# Shaping a minibinder against an ECF sigma factor

A tyrosine stands on a loop of the target, between helices that carry hydrophobic side chains among charged ones. The target is an ECF-subfamily RNA polymerase sigma-70 factor from Hyphomicrobiales, or possibly one domain of it. The binder has 81 residues and three helices. All structures and outcomes here are computed, not measured.

Target: MSAKIVRLLESFLQMKPQLLAVTRQRRVDRSLADDLIQESWVKVQTAVSDQNIENLAGYVHRTLSNTTLDHLRREKRRREIDAEVQDILSEGTYDISPERAVMAREMLEVVTEALNAMPERSRRIFLMNRIDGLSHRKIAALEGISEEAVYYHIRRVLERLATARAELEW

Starting binder: DDDDDDDDDDDDRFSRALAFGKFVLFAFGPDGDDETIKPLFRAVYDYAAYVARKTGVSREKFEEEVRELFPEFLRRRRRRR

Predicted starting complex, target first:
């Protein structure tokens, strides 16, 4: 525990300049780079506790690269959605046709009906995650079930909504 | 109809349309896939505009309320879970 962790920390600190170079190649600013490096450190500590890792330097490098890439993908997706919201706000029209209004209402009703058709537990779990912003771990604790069961409930709701959306043929 | 008779509250009908759109948007929006989010935003906007016009809500009030809805949604997306 302590001796293994001290050696791991020493190895990580020796690698830090290389790790910062990796985050700079991906155009991540210094403050974010420090956060990603720390997140990667936590992941490495967990993995080392669970198993023996023969190429620690390689594992640390891959963990940081994957952590950085996952972050950049999430940020890109978020910016793309945010840009589309701004397009709607700048280009939207107050004078929509009756046909578009009917289609919009139908889409919103289909989504609501699909939620209401789900079992109450699945609906509750889904809304705790999406409306209240609770993590899967927190929901699992509150509901007295595993995190895997929480994932399953949420996935079932999303699958039902995808089916309902396909029925509208958008 | 009789539902309209106890609704001397055109502002309430518009507020309910916004609350409905907000509910749908926040249920699926923060971590939803792009194929789901785009049409939902459009549907929420179009439905809210329709209800605002039908209930006599001014264009200025509609634009003010919708502008508040979408920044709130964006703030929730940034709080990652």
């Amino acid at each position: 525990m302590s001796a293994k962790i001290v050696r791991l920390l020493e190895s990580f600190l020796q690698m830090k300049p290389q790790l910062l170079a990796v985050t700079r190649q991906r155009r991540v600013d210094r403050s974010l780079a420090d956060d990603l490096i720390q997140e990667s450190w936590v992941k490495v500590q967990t993995a080392v506790s669970d198993q023996n890792i023969e190429n620690l330097a390689g594992y640390v490098h891959r963990t940081l690269s994957n952590t950085t890439l996952d972050h950049l993908r999430r940020e890109k997706r978020r910016r793309e959605i945010d840009a589309e919201v701004q397009d709607i706000l700048s280009e939207g029209t107050y004078d929509i046709s009756p046909e578009r209004a009917v289609m919009a209402r139908e889409m919103l009703e289909v989504v609501t009906e699909a939620l209401n058709a789900m079992p109450e537990r699945s609906r509750r779990i889904f809304l705790m995650n999406r409306i209240d912003g609770l993590s899967h771990r927190k929901i699992a604790a509150l509901e007295g079930i595993s995190e895997e069961a929480v994932y399953y409930h949420i996935r079932r709701v999303l699958e039902r909504l995808a089916t309902a959306r396909a029925e509208l043929e958008w | 109809d009789d539902d309209d008779d106890d609704d001397d509250d055109d502002d309430d009908r518009f507020s309910r349309a916004l609350a409905f759109g907000k509910f749908v948007l926040f249920a699926f929006g923060p971590d939803g896939d792009d194929e789901t989010i785009k049409p939902l935003f459009r549907a929420v906007y179009d439905y809210a505009a329709y209800v605002a016009r039908k209930t006599g809500v001014s264009r200025e009030k509609f634009e003010e309320e919708v502008r508040e809805l979408f920044p709130e949604f964006l703030r929730r997306r940034r709080r990652r879970r």

Each trial edits the working design, the best binder so far, and is compared with it.

## Trial 1

Isoleucine goes in place of loop residue Asp31, which grazes target Arg130, and tyrosine in place of Phe62 (helix 3), which rests on target Tyr94.

Predicted affinity increases, and both edits are kept. Ile31 meets the target's Leu158, Leu161 and Ala162, while Tyr62 keeps its contact and hydrogen-bonds to target Thr93. Either the added hydrophobic burial or the new hydroxyl could be responsible.

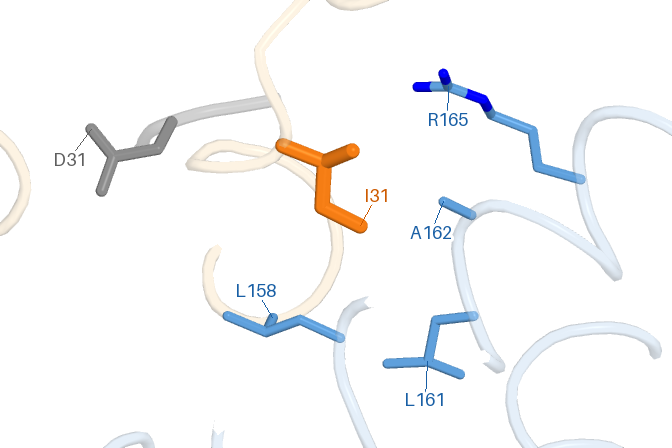
Isoleucine in place of Asp31 near target Leu158, Leu161 and Ala162, with the old binder overlaid on the new pose (old side chain gray, new orange, target residues blue). These views use one predicted model apiece and draw its polar contacts as dashes; the text goes by what most predictions agree on, which may be fewer bonds.

## Trial 2

Leucine goes in place of Val44 (helix 2), which brushes target Leu108, and phenylalanine in place of Arg81, a terminal residue without a steady partner. Valine replaces Arg53 (helix 2) and isoleucine replaces Arg59 (helix 3); both arginines touch target Tyr94 and pair with target Asp95.

Predicted affinity decreases sharply, and no reliable complex emerges. Removing both salt bridges may contribute.

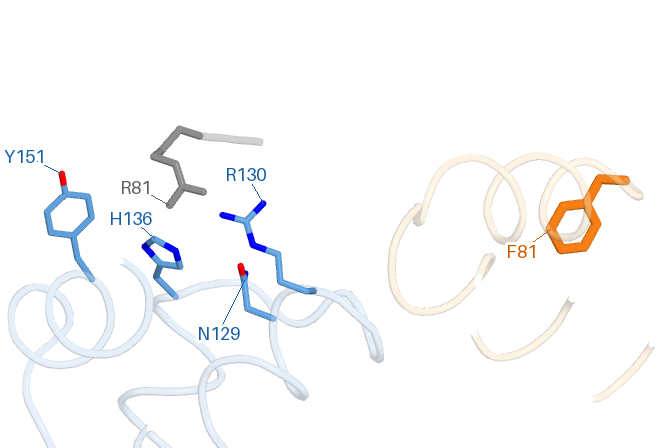
Phenylalanine in place of Arg81, overlaid on the earlier pose near target Asn129, Arg130 and His136.

## Trial 3

Leucine goes in place of Phe23 (helix 1), which lies against the target's Leu115, Leu127 and Ile131. Valine replaces loop residue Pro30, which touches target Arg130.

The pair decreases predicted affinity. Val30 retains its partner, but Leu23 loses target Leu115. Shorter reach may matter, as may losing proline's rigidity.

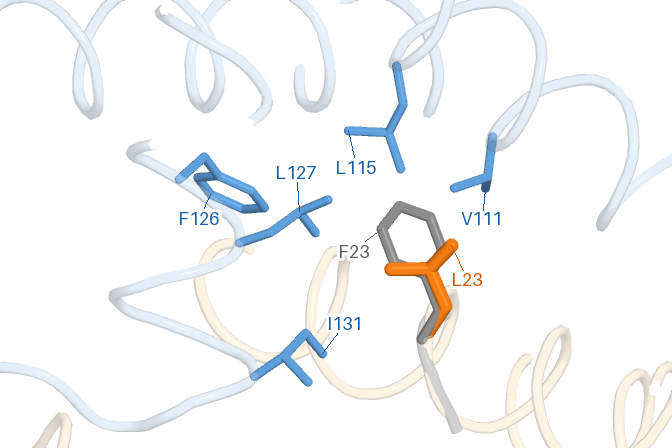
Leucine in place of Phe23, with target Leu115, Leu127 and Ile131.

## Trial 4

Helix 2 takes glutamate in place of Lys38, tryptophan in place of Tyr45 and arginine in place of Tyr47. On the target, Lys38 pairs with Glu84, Tyr45 covers Ile88 and Leu89, and Tyr47 lies on Arg105 and Leu108.

There is a large decrease in predicted affinity, with the binder's placement uncertain. Repulsion is plausible, since Glu38 and Arg47 would each face a like charge.

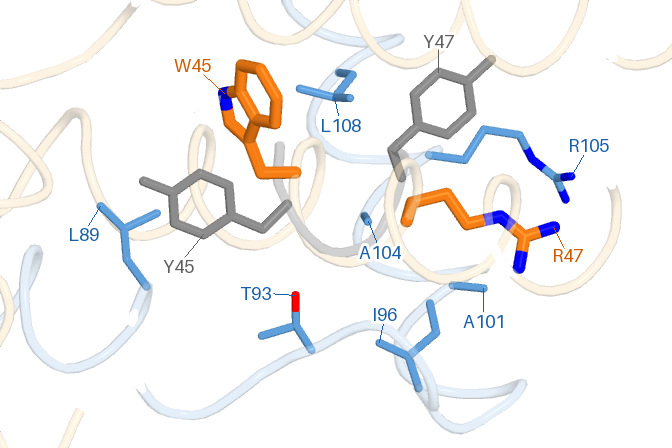
Arginine in place of Tyr47 and tryptophan in place of Tyr45, overlaid on the earlier pose near target Leu89, Arg105 and Leu108.

## Trial 5

Serine goes in place of Arg53, the partner of target Tyr94 and Asp95. Valine replaces Phe73 (helix 3), which has no lasting target contact, and leucine replaces Arg80, in the tail against target Arg130.

Predicted affinity decreases, and the pose is unresolved. Any relief of repulsion at position 80 seems outweighed, though the contacts cannot say by what.

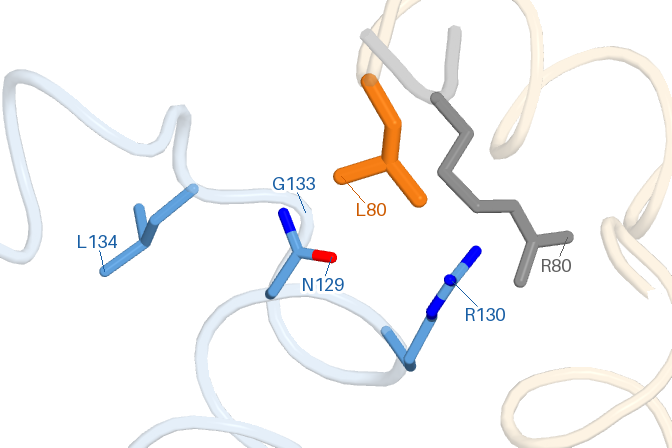
Leucine in place of Arg80, with target Asn129, Arg130 and Gly133.

## Trial 6

Tryptophan goes in place of Phe28 (helix 1), which contacts the target's Val111, Leu161 and Arg165. Methionine replaces Ala52 (helix 2) and phenylalanine replaces Leu74 (helix 3), which skim target Tyr94 and Asp82, respectively.

The result is a steep decrease in predicted affinity, without a dependable pose. Every edit adds bulk, so crowding is possible.

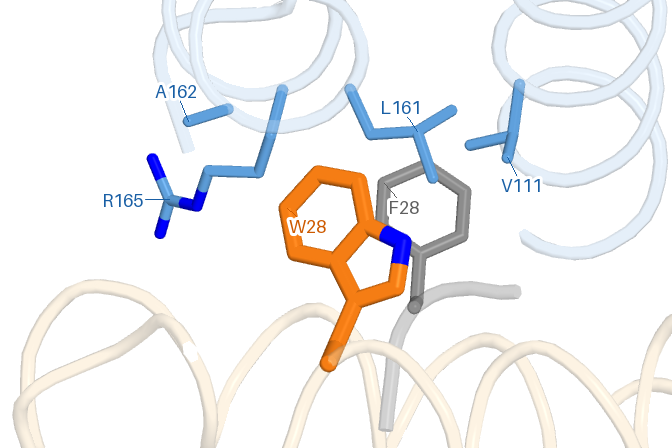
Tryptophan in place of Phe28, with target Val111, Leu161 and Arg165.

## Trial 7

Isoleucine goes in place of Ala49 (helix 2), which touches target Tyr94. Tryptophan replaces Phe70 (helix 3), which lies on the target's Asp82, Val85 and Gln86.

Predicted affinity decreases greatly, and the binder finds no settled position. Both originals already meet the target, perhaps leaving little room for larger side chains.

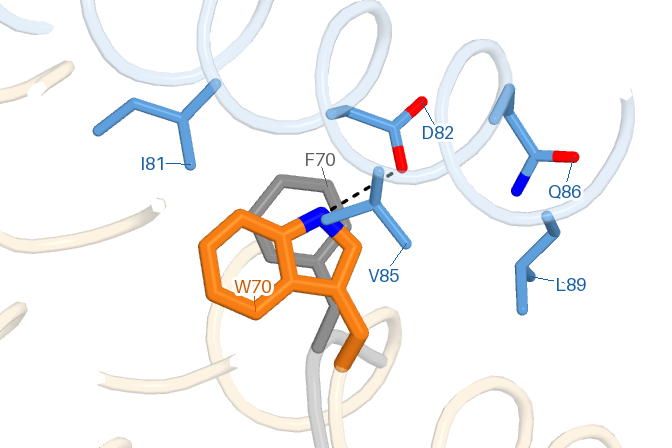
Tryptophan in place of Phe70, with target Asp82, Val85 and Gln86.

## Trial 8

Arginine goes in place of Lys38, which pairs with target Glu84, and asparagine in place of Arg53, beside target Tyr94 and Asp95. Leucine replaces Pro71 (helix 3), which makes no regular target contact.

Together they increase predicted affinity and join the working design. Arg38 pairs with target Asp87 and touches Ile88. Asn53 trades the salt bridge for a hydrogen bond to the backbone of target Tyr94. Leu71 reaches the target's Ile81, Asp82 and Val85, and removing proline may also steady the helix.

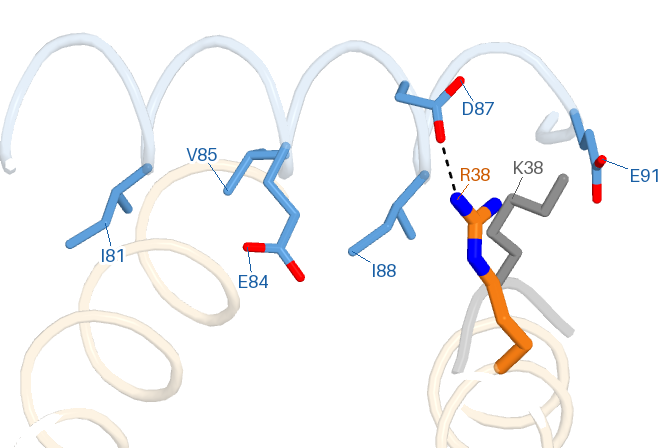
Arginine in place of Lys38, with target Glu84, Asp87 and Ile88.

## Trial 9

Tyrosine goes in place of Phe23, against target Leu115 and Leu127, and lysine in place of Val44, near target Leu108. Arginine replaces loop residue Val57, whose backbone hydrogen-bonds to target Tyr94. Glutamine replaces Arg80, which contacts target Asn129 and Arg130.

A large decrease in predicted affinity follows, with no trustworthy pose. Burying the charge of Lys44 is one possible cost.

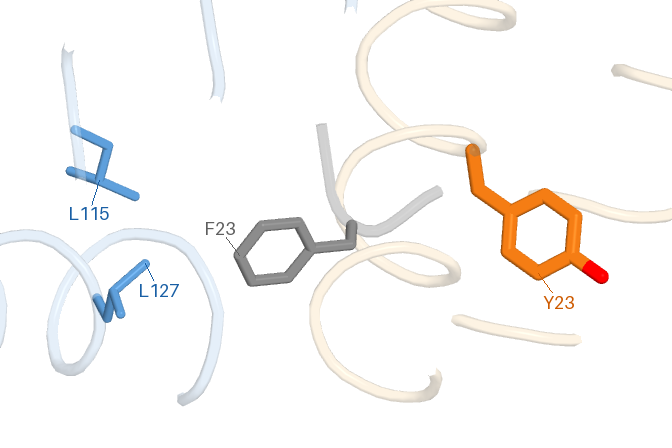
Tyrosine in place of Phe23, overlaid on the earlier pose near target Leu115 and Leu127.

## Trial 10

Alanine goes in place of Phe20 (helix 1), which rests on target Leu108, and histidine in place of Tyr45, which spans the target's Ile88, Leu89, Glu91 and Gly92. Glycine replaces terminal Asp1 and alanine replaces Arg79 (helix 3), neither in steady target contact.

Predicted affinity decreases substantially. Ala20 loses its contact and His45 keeps only target Gly92, so reduced hydrophobic coverage is the likely cause.

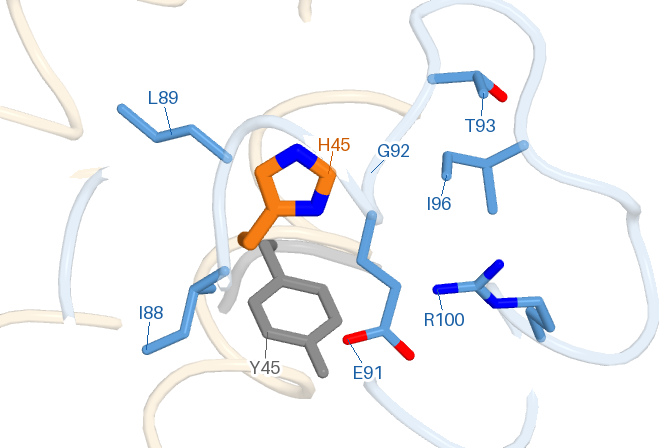
Histidine in place of Tyr45, with target Ile88, Leu89, Glu91 and Gly92.

## Trial 11

Isoleucine goes in place of Ala27 (helix 1), which sits against target Phe126. Alanine again replaces the unpartnered Arg79.

These edits sharply decrease predicted affinity and leave the pose in doubt. A branched side chain may not fit the space alanine occupies.

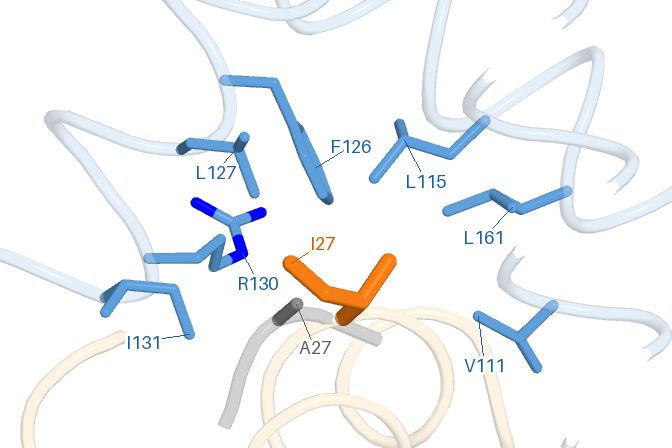
Isoleucine in place of Ala27, with target Phe126, Leu127 and Leu161.

## Trial 12

Leucine goes in place of Ala52, which grazes target Tyr94, and isoleucine in place of Asn53, which hydrogen-bonds to that tyrosine's backbone.

Predicted affinity decreases by a wide margin, and no convincing complex forms. Isoleucine's side chain cannot make that bond, and Leu52 may crowd the target loop.

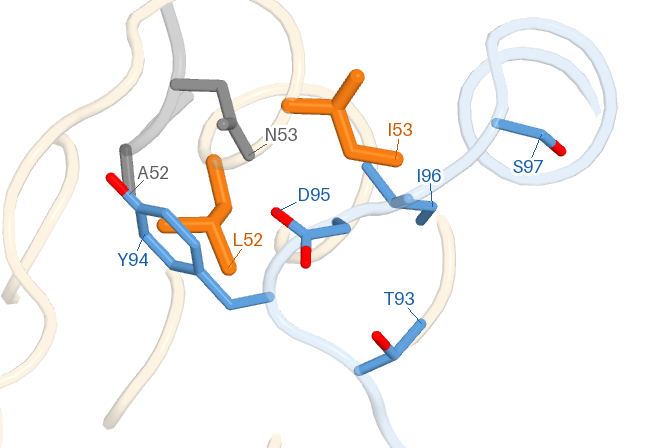
Isoleucine in place of Asn53 and leucine in place of Ala52, overlaid on the earlier pose near target Tyr94 and Asp95.

## Trial 13

Leucine goes in place of Phe23, on target Leu115 and Leu127, and methionine in place of Phe28, on target Val111 and Leu161. Serine replaces Asp46 (helix 2), which touches target Ile96 and pairs with Arg100. Alanine replaces Arg67 (helix 3), which lies across target Val85 and Leu89.

The combination decreases predicted affinity. Leu23 exchanges target Leu127 for Ile131, and Met28 adds target Arg165 and Trp170. Ser46 and Ala67 hardly reach the target, suggesting that the lost salt bridge and packing outweigh any gain.

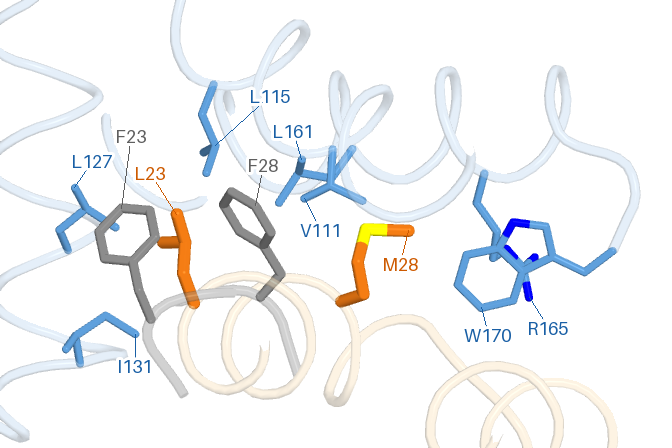
Methionine in place of Phe28 and leucine in place of Phe23, with target Val111, Leu115, Leu127 and Leu161.

## Trial 14

Methionine again goes in place of Phe28, on target Val111 and Leu161. Arginines replace Pro39 (helix 2), which touches target Trp170, and Tyr45, which covers target Ile88, Leu89, Glu91 and Gly92. Isoleucine replaces Val57, whose backbone bonds to target Tyr94.

Predicted affinity increases, and all four edits carry forward. Met28 adds target Arg165, Ile57 preserves the backbone bond, and Arg39 hydrogen-bonds to the backbone of target Leu168 and Glu169. Arg45 still covers the hydrophobic patch, while bonding to the backbone of target Ile88 and pairing with Glu91. These polar gains may outweigh its closeness to target Arg100.

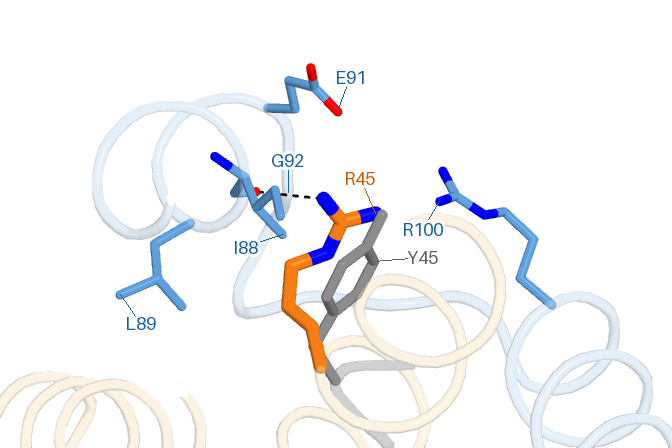
Arginine in place of Tyr45, with target Ile88, Leu89, Glu91 and Arg100.

## Trial 15

Serine goes in place of loop residue Asp33, close to the like charge of target Glu169. Alanine replaces Arg79, still without a steady partner.

Predicted affinity is essentially unchanged, and the working design stands. Ser33 hydrogen-bonds to target Glu169, but exposed bonds often add little because water competes. Ala79 appears tolerated, which points toward Ile27 as the problem in trial 11.

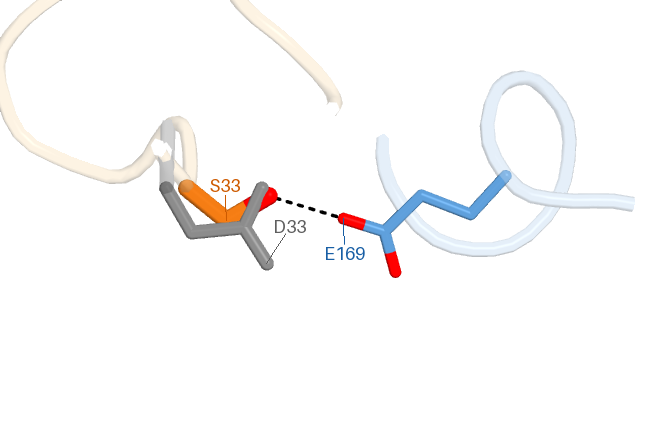
Serine in place of Asp33, with target Glu169.

## Trial 16

Glutamate goes in place of Phe23, which contacts the target's Thr112, Leu115 and Leu127. Methionine replaces Phe41 (helix 2), which rests on target Ile88.

The pair increases predicted affinity, and both edits stay. Met41 keeps its partner. Glu23 still touches both leucines and forms a salt bridge with target Arg123, which neither leucine nor tyrosine could offer. That may explain the gain, although Met41 could share the credit.

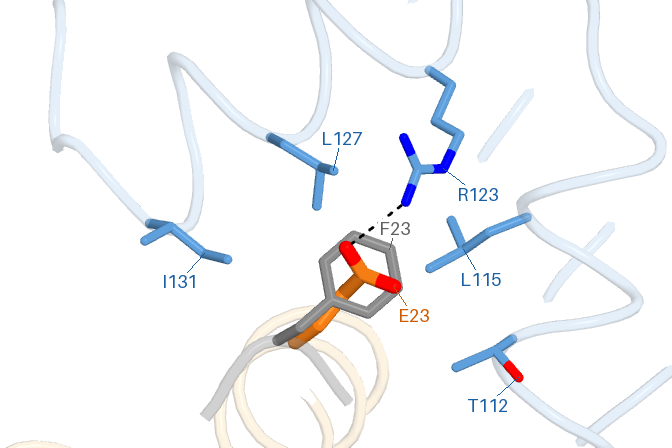
Glutamate in place of Phe23, with target Leu115, Arg123 and Leu127.

## What the predictions favor

The best design combines the edits of trials 1, 8, 14 and 16. Its predicted affinity is far above the starting binder's, and its interface is modelled with confidence.

Final binder: DDDDDDDDDDDDRFSRALAFGKEVLFAMGPIGDDETIRRLMRAVRDYAAYVANKTGISREKYEEEVRELFLEFLRRRRRRR

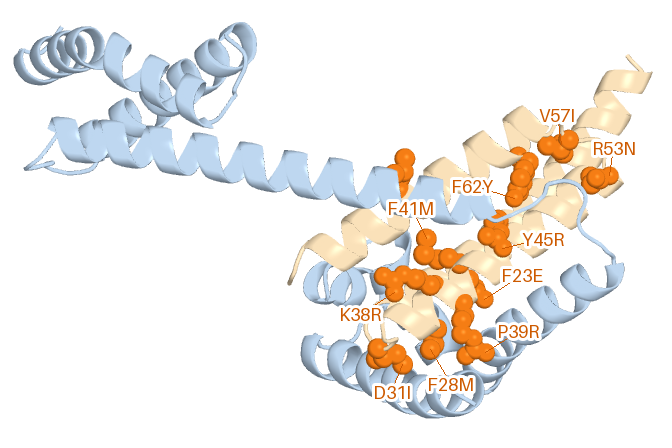
The final complex, with the target pale blue, the binder pale orange and side chains changed from the start as orange spheres.

The predictions favor broad hydrophobic coverage. The binder's Phe20, Val24 and Tyr47 gather around target Leu108, Met28 and Ile31 cover target Leu161, and Met41, Phe70 and Leu71 line the helix bearing target Val85 and Ile88. Around target Tyr94, the favored binder residues are a small Ala49, a hydrogen-bonding Asn53 and an aromatic Tyr62.

Charged side chains are favored where they can both pack and pair: binder Glu23 with target Arg123, binder Arg45 with target Glu91, and binder Asp46 with target Arg100.

Most edits came in groups, so the cautions are inferences. On the binder, the predictions argue against enlarging Ala27, Ala49 or Ala52, placing tryptophan at 28, 45 or 70, trimming Phe20, Asp46 or Arg67, and putting a hydrophobic residue at 53 or a charge at 44.